# Tuning a nanobody against SdhE

A helical glutamate stands out in this site on the FAD assembly factor SdhE from Ectothiorhodospiraceae: despite its charge, it meets nonpolar side chains from all three binding loops (CDRs) of our starting nanobody.

Target sequence: MDTAAVRKRLRWRCRRGTKELDLLLERFLEDRFAQLDSHDQAAFERLLGLEDHFLQDWLIAGQSPTDGELHRIVELIRTTEFSPPR

Starting binder: DVQLVESGGGVVQPGGSLRLSCVASGYPIEDLVSGWYRQAPGKEREKVAHIGLDGRTYYADSAKGRFTISRDESKNTVYLQMNSLRPEDTAAYYCRALYILRFRHYWGQGTLVTVSS

Modelled complex:
Amino acid sequence: MDTAAVRKRLRWRCRRGTKELDLLLERFLEDRFAQLDSHDQAAFERLLGLEDHFLQDWLIAGQSPTDGELHRIVELIRTTEFSPPR
Amino acid sequence: DVQLVESGGGVVQPGGSLRLSCVASGYPIEDLVSGWYRQAPGKEREKVAHIGLDGRTYYADSAKGRFTISRDESKNTVYLQMNSLRPEDTAAYYCRALYILRFRHYWGQGTLVTVSS
């Protein structure tokens, strides 16, 4: 499921207030979210509902969640290549 | 390509201080998320601290209040100031840099810290 209203809502939730999280999450939303299956899309939304210190530990500091769905989406985000600038 | 070279390790008595340095080459340090990790003999490597792109700092519980991560962009260097050292801080300390746009990380060779009488 991918609508403009959903993307706008998720874009707002990607804004964590730190450069590294904002860059990583917003890039992932824009470049890869629409190509995810519904399971991974739901996992991403679940991840955005968690506190920033979990996101820093998992996405930035190299730690891994114990929850399998969160582990999977964290790995997808960490392995997504940046799109070249236009 | 990014290269990281640590220095500043050594032998110090309990209660002492050391400052570790990590000089980066090949990329501006302010555009990397930098951090310090350590590995004691027989243990897994663990995060000590990291500093984000905007300069915010994050610490492991074991480091809070005793260690300070900082960076000097003019010297392309990240530091770990370690105060009130304890024998359990004995480990090899490693610098890590993360390039967010490509999710590439780089490690230094490590510098050994020994805290003993």
């Amino acid at each position: 499921m991918d609508t403009a209203a959903v993307r706008k809502r998720l874009r707002w939730r990607c804004r964590r207030g730190t450069k590294e999280l904002d860059l990583l999450l917003e890039r992932f939303l824009e470049d890869r979210f629409a190509q995810l299956d519904s399971h991974d899309q739901a996992a991403f939304e679940r991840l955005l509902g968690l506190e920033d210190h979990f996101l820093q530990d998992w996405l930035i500091a190299g730690q891994s969640p114990t929850d399998g769905e969160l582990h999977r989406i964290v790995e997808l985000i960490r392995t997504t290549e940046f799109s070249p600038p236009r | 390509d990014v290269q990281l070279v640590e220095s500043g390790g050594g032998v110090v008595q309990p209660g002492g201080s050391l400052r570790l340095s990590c000089v980066a080459s090949g990329y501006p340090i302010e555009d990397l998320v930098s951090g310090w990790y350590r590995q004691a003999p027989g243990k897994e490597r663990e995060k000590v601290a990291h500093i984000g792109l905007d300069g915010r700092t994050y610490y492991a519980d074991s480091a809070k209040g005793r260690f300070t991560i900082s960076r000097d962009e003019s010297k392309n260097t990240v530091y770990l100031q370690m105060n009130s050292l304890r024998p359990e801080d004995t480990a090899a300390y490693y610098c890590r840099a993360l390039y967010i746009l490509r999710f590439r990380h780089y490690w230094g060779q490590g510098t050994l810290v020994t805290v003993s009488s």

Every structure and outcome here reflects how a prediction model sees the interface, and none is a lab measurement. Residues are numbered sequentially along each chain, not by an antibody scheme, and all mutations are in the binder.

## 1. Y58A

Problem: Binder Y58, in CDR2, lies against target Q56 and hydrogen-bonds to it. For predicted binding, is Y58A an upgrade or a downgrade?

Solution: A downgrade. Alanine makes no lasting contact, and binder H50 also loses its hydrogen bond to target Q56. The ring probably both covers the glutamine and helps position it. We keep the starting design.

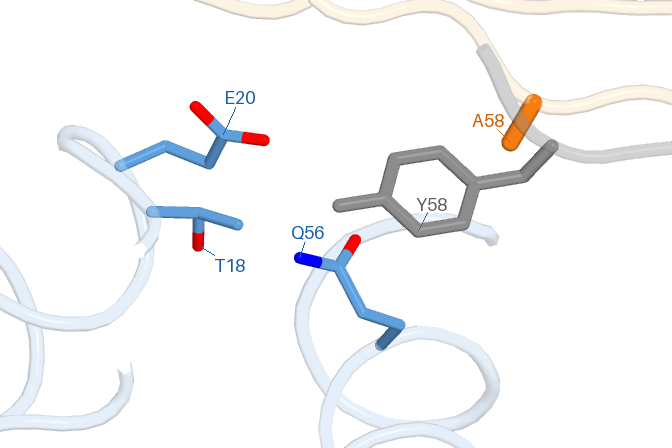
Y58A near target T18, E20 and Q56, with the old side chain gray, the new one orange and the target's residues blue. Each close-up shows one of several predicted models, with close polar atoms joined by dashes; the text follows the consensus of the predictions, so the two can differ.

## 2. Y58Q/L101I

Problem: The same tyrosine changes along with L101 in CDR3, whose backbone hydrogen-bonds to target R27 and F82. Is Y58Q/L101I predicted to bind more tightly than the starting design?

Solution: No, predicted binding is weaker. The mutant cannot be placed reliably on the target. Losing the ring again is a plausible cause, though the two mutations are not separated here.

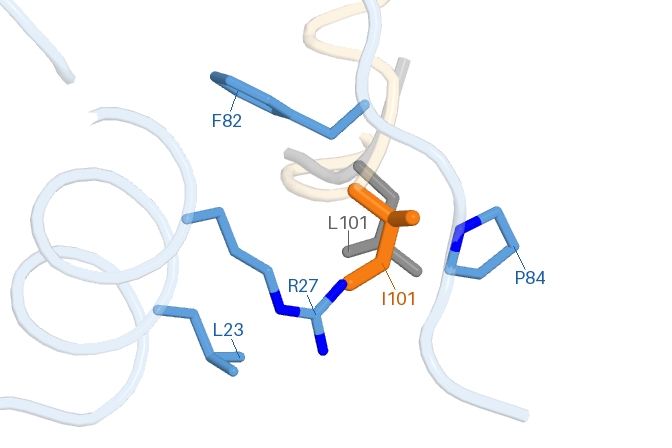
L101I near target L23, R27, F82 and P84.

## 3. V33H/D54S

Problem: V33 in CDR1 rests on target E20 and I60. D54 in CDR2 touches target K19 and sits near the like charge of target E20. Does V33H/D54S do anything to predicted binding?

Solution: Yes, it weakens it greatly, and no dependable arrangement emerges. Serine should ease the repulsion, so suspicion falls on fitting a bulky, polar histidine into valine's space, but either mutation could be responsible.

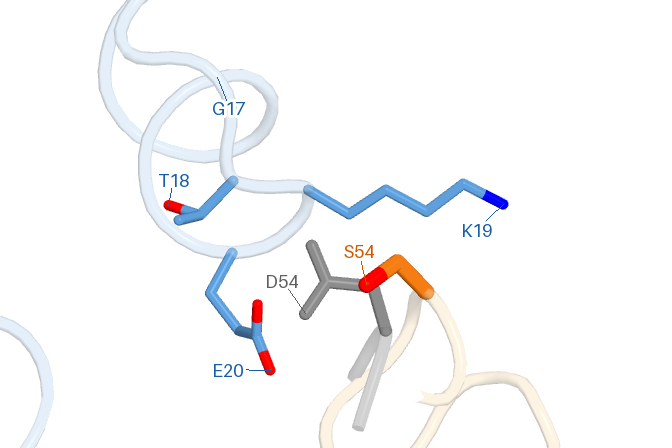
D54S near target G17, T18, K19 and E20.

## 4. G52I

Problem: G52 in CDR2 only grazes target E20. How would G52I change the binder's modelled engagement?

Solution: It strengthens it. Isoleucine lies against target T18 and E20, probably filling space that glycine leaves empty. Binder H50 gains contact with target A61, and binder D54 is no longer close to target E20. These gains apparently outweigh losing binder R56's contact with target T18 and binder Y58's hydrogen bond to target Q56. This mutant becomes the best design so far.

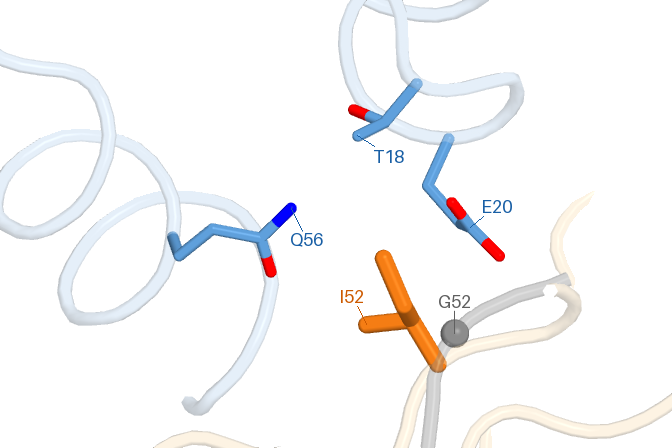
G52I near target T18, E20 and Q56.

## 5. I52N/R96L

Problem: Binder I52 covers target T18 and E20, while R96 in CDR3 hydrogen-bonds to the backbone of target I60 and touches target A61. Is I52N/R96L a predicted upgrade or downgrade?

Solution: A large downgrade, with no trustworthy placement of the binder. Asparagine makes a nonpolar contact polar, and leucine's side chain cannot donate a hydrogen bond. Either change could account for the drop.

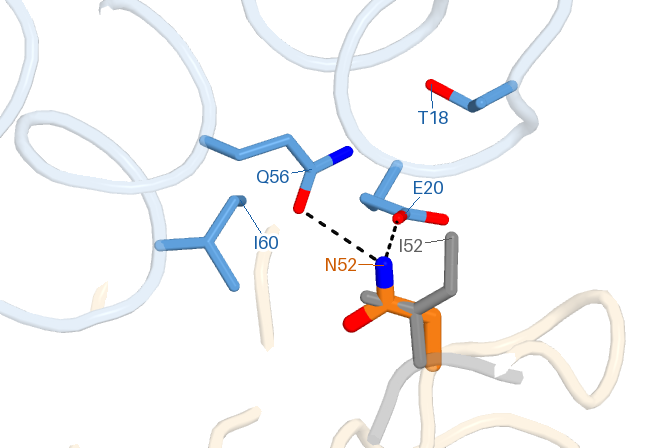
I52N near target T18, E20, Q56 and I60.

## 6. L101I/R102L

Problem: In the best design so far, CDR3 residues L101 and R102 lean on target P85 and P84, respectively. Is the L101I/R102L mutant expected to bind more tightly?

Solution: Yes, predicted binding is tighter. The backbone of binder I101 hydrogen-bonds to target R27, binder L102 keeps the contact with target P84, and binder I100 now reaches target K19. Leucine may suit the nonpolar proline ring, or the loop may sit better as a whole. Both mutations carry forward, with the credit undivided.

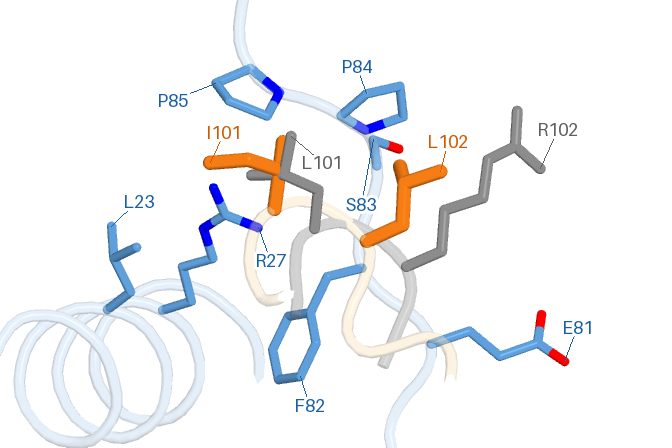
L101I/R102L near target L23, R27, F82, P84 and P85.

## 7. L98G/I101F

Problem: In CDR3, L98 touches target I60, and I101 makes its backbone hydrogen bond to target R27. Does L98G/I101F affect predicted binding at all?

Solution: Not really, it's neutral. Glycine has no stable contact, and binder Y37 and F103 stop packing against target A61 and L24, respectively. Binder F101, however, settles onto target L23 and P85, which may offset those losses. Neither mutation is kept.

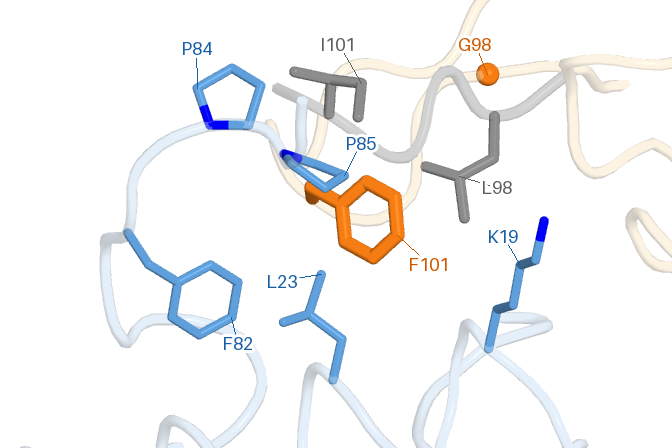
L98G/I101F near target K19, L23, F82, P84 and P85, with the old binder laid onto the new pose.

## 8. R96Y

Problem: Binder R96 hydrogen-bonds to the backbone of target I60. How would R96Y change engagement in the model?

Solution: It weakens it sharply, leaving the binder's position uncertain. With only one mutation, we can assign the loss to this position. Arginine's long, flexible side chain probably reaches the backbone carbonyl in a way that a rigid tyrosine ring cannot.

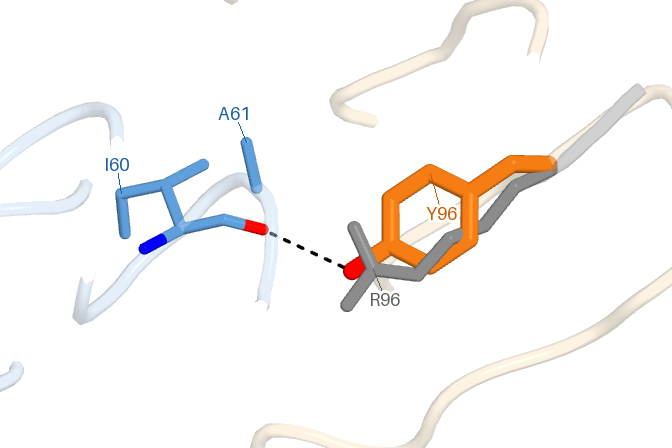
R96Y near target I60 and A61.

## 9. R96W/I100T

Problem: The same arginine now changes together with I100 in CDR3, which lies across target K19, E20 and L23. For predicted binding, is R96W/I100T an upgrade or a downgrade?

Solution: A steep downgrade, and the model finds no convincing complex. Given R96Y, losing the arginine may be explanation enough, so we learn little about the smaller, more polar threonine.

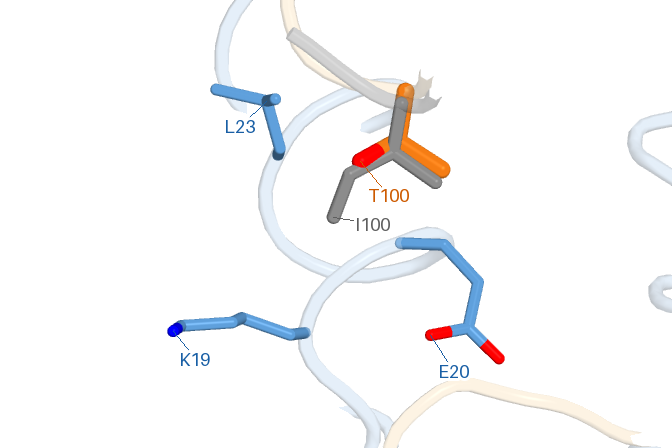
I100T near target K19, E20 and L23.

## 10. I101E/F103L

Problem: Binder I101 meets target R27 through its backbone, and F103, also in CDR3, rests on target L24. Is I101E/F103L predicted to bind more tightly than the best design so far?

Solution: Yes, it is. Binder E101 keeps the backbone hydrogen bond and adds contact with target L23, while binder L103 touches both target L24 and F82. Binder I100 lets go of target K19.

Leucine may fit this nonpolar patch better than a flat ring. Glutamate may also benefit from the positive charge of target R27, although no salt bridge appears. We cannot separate the two effects, and both mutations carry forward.

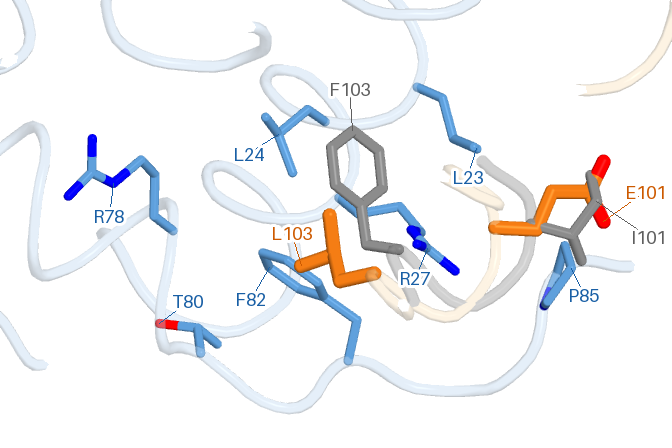
I101E/F103L near target L23, L24, R27 and F82.

## 11. R56L

Problem: Binder R56, in CDR2, hydrogen-bonds to the backbone of G17 in a target loop. Does R56L do anything to predicted binding?

Solution: Yes, it weakens it. Leucine merely brushes target T18, and binder L53 loses contact with target K19. An exposed loop backbone probably needs a hydrogen-bond donor, which a hydrocarbon side chain lacks. The arginine stays.

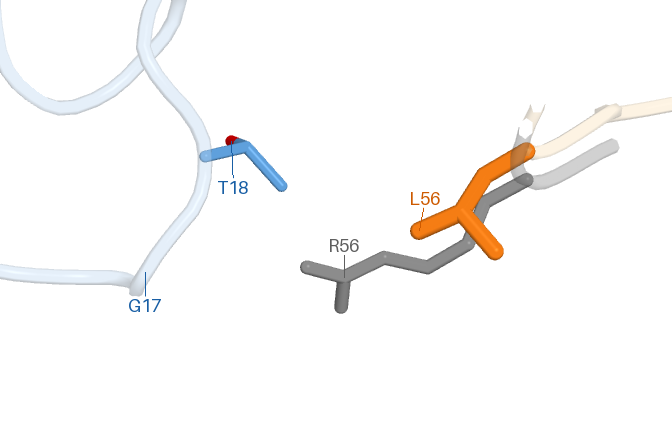
R56L near target G17 and T18.

## 12. V33S/E101Q

Problem: Binder V33 sits against target E20 and I60, while binder E101 contacts target L23 and R27. How would V33S/E101Q change predicted engagement?

Solution: It weakens it greatly, and the model cannot settle on a placement. Serine offers less nonpolar surface than valine, and glutamine removes a charge. Both mutants that replace V33 fare badly, which suggests that valine's size and character matter, but each carries a second mutation.

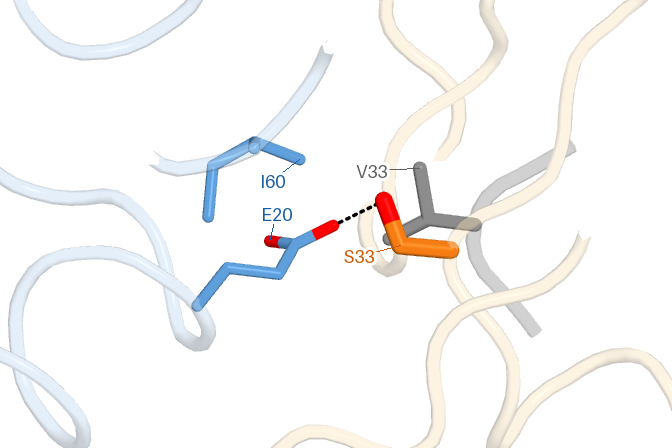
V33S near target E20 and I60.

## 13. R56W/L103I

Problem: Binder R56 bonds to the backbone of target G17, and binder L103 touches target L24 and F82. Is R56W/L103I a predicted upgrade or downgrade?

Solution: A large downgrade. Tryptophan finds no consistent partner, and isoleucine keeps target L24 but misses target F82. The lost hydrogen bond probably hurts, as with R56L, and isoleucine's branching closer to the backbone may add to the cost.

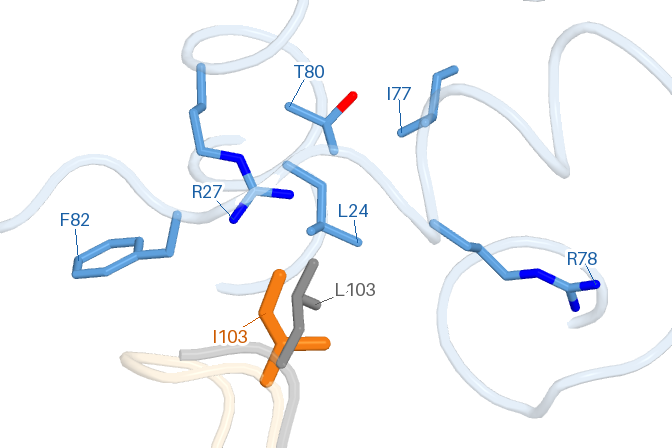
L103I near target L24, R27, I77, R78, T80 and F82.

## 14. H50F

Problem: H50 in CDR2 hydrogen-bonds to target Q56 and nestles against both it and target A61. Is the H50F mutant expected to bind more tightly?

Solution: No, predicted binding is far weaker. Phenylalanine touches target Q56, I60 and A61 but cannot make the hydrogen bond, and binder K47 loses contact with target Q63. The glutamine seems to need a polar partner more than extra nonpolar cover.

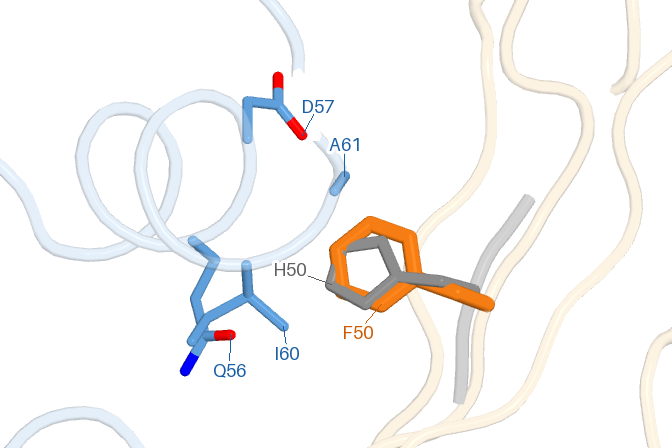
H50F near target Q56, D57, I60 and A61.

## 15. R56H/E101H

Problem: Binder R56 reaches the backbone of target G17, while binder E101 touches target L23 and bonds through its backbone to target R27. Does R56H/E101H alter predicted binding?

Solution: Yes, it weakens it. Binder H56 holds no lasting contact, and binder H101 lies against target P85 instead of the former partners. Histidine is probably too short to stand in for arginine, though both mutations may contribute.

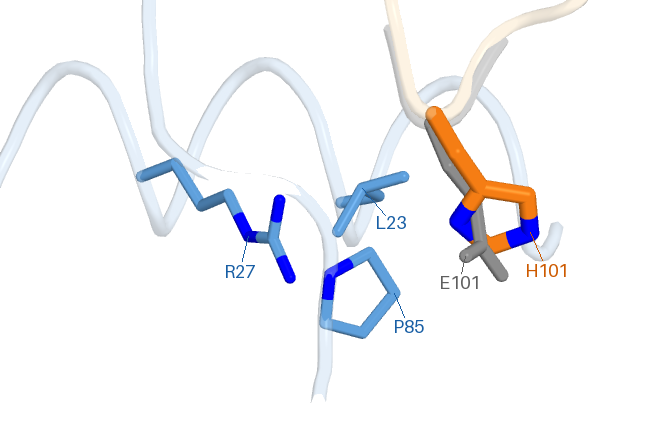
E101H near target L23, R27 and P85.

## 16. I52L/L53W

Problem: Binder I52 covers target T18 and E20. Its CDR2 neighbor L53 touches target K19 and E20 and makes a backbone hydrogen bond to the latter. How would I52L/L53W change modelled engagement?

Solution: It weakens it greatly. Yet both positions keep their contacts, and binder L52, L98 and I100 gain contacts with target Q56, I60 and L24, respectively, while binder K47 loses target Q63. The contacts do not explain so large a drop. Neither mutation is kept.

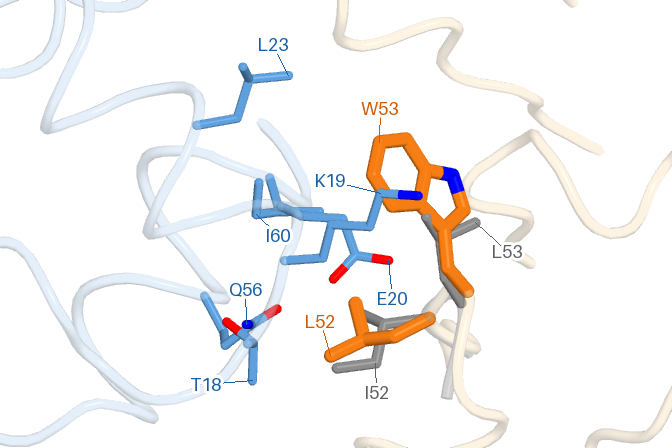
I52L/L53W near target T18, K19, E20, L23, Q56 and I60.

## What this target wants from a binder

The best design overall is mutant 10, which differs from the start by G52I/L101E/R102L/F103L. Its predicted binding is far better than the starting design's, and its interface is modelled with confidence.

Final binder: DVQLVESGGGVVQPGGSLRLSCVASGYPIEDLVSGWYRQAPGKEREKVAHIILDGRTYYADSAKGRFTISRDESKNTVYLQMNSLRPEDTAAYYCRALYIELLRHYWGQGTLVTVSS

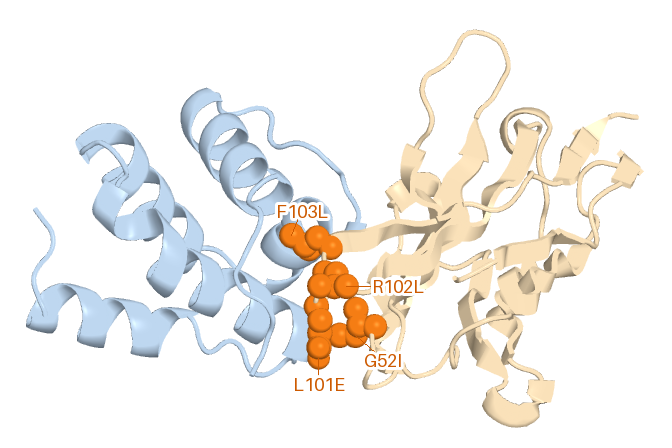
The final complex, with the target pale blue, the binder pale orange and the side chains that differ from the start as orange spheres.

The predictions favor medium-sized aliphatic side chains around target E20: binder V33, I52, L53 and I100, of which only I52 is tested in isolation. In CDR3, they favor leucines at 102 and 103 along with a glutamate at 101 whose backbone bonds to target R27, although this evidence comes from paired mutations.

They also favor specific polar partners: binder H50 for target Q56, and the long donors R56 and R96 for the target backbone at G17 and I60. Binder Y58 supplies a ring against target Q56. In the framework, Y37 bonds to the backbone of target A61 and K47 forms a salt bridge with target D57, but neither is tested.

The predictions argue against trading binder H50, R56 or R96 for nonpolar or bulkier aromatic residues, and against removing the Y58 ring. Less certainly, they discourage making position 33 polar. Added packing is favored where it fills a gap and leaves those three polar anchors in place.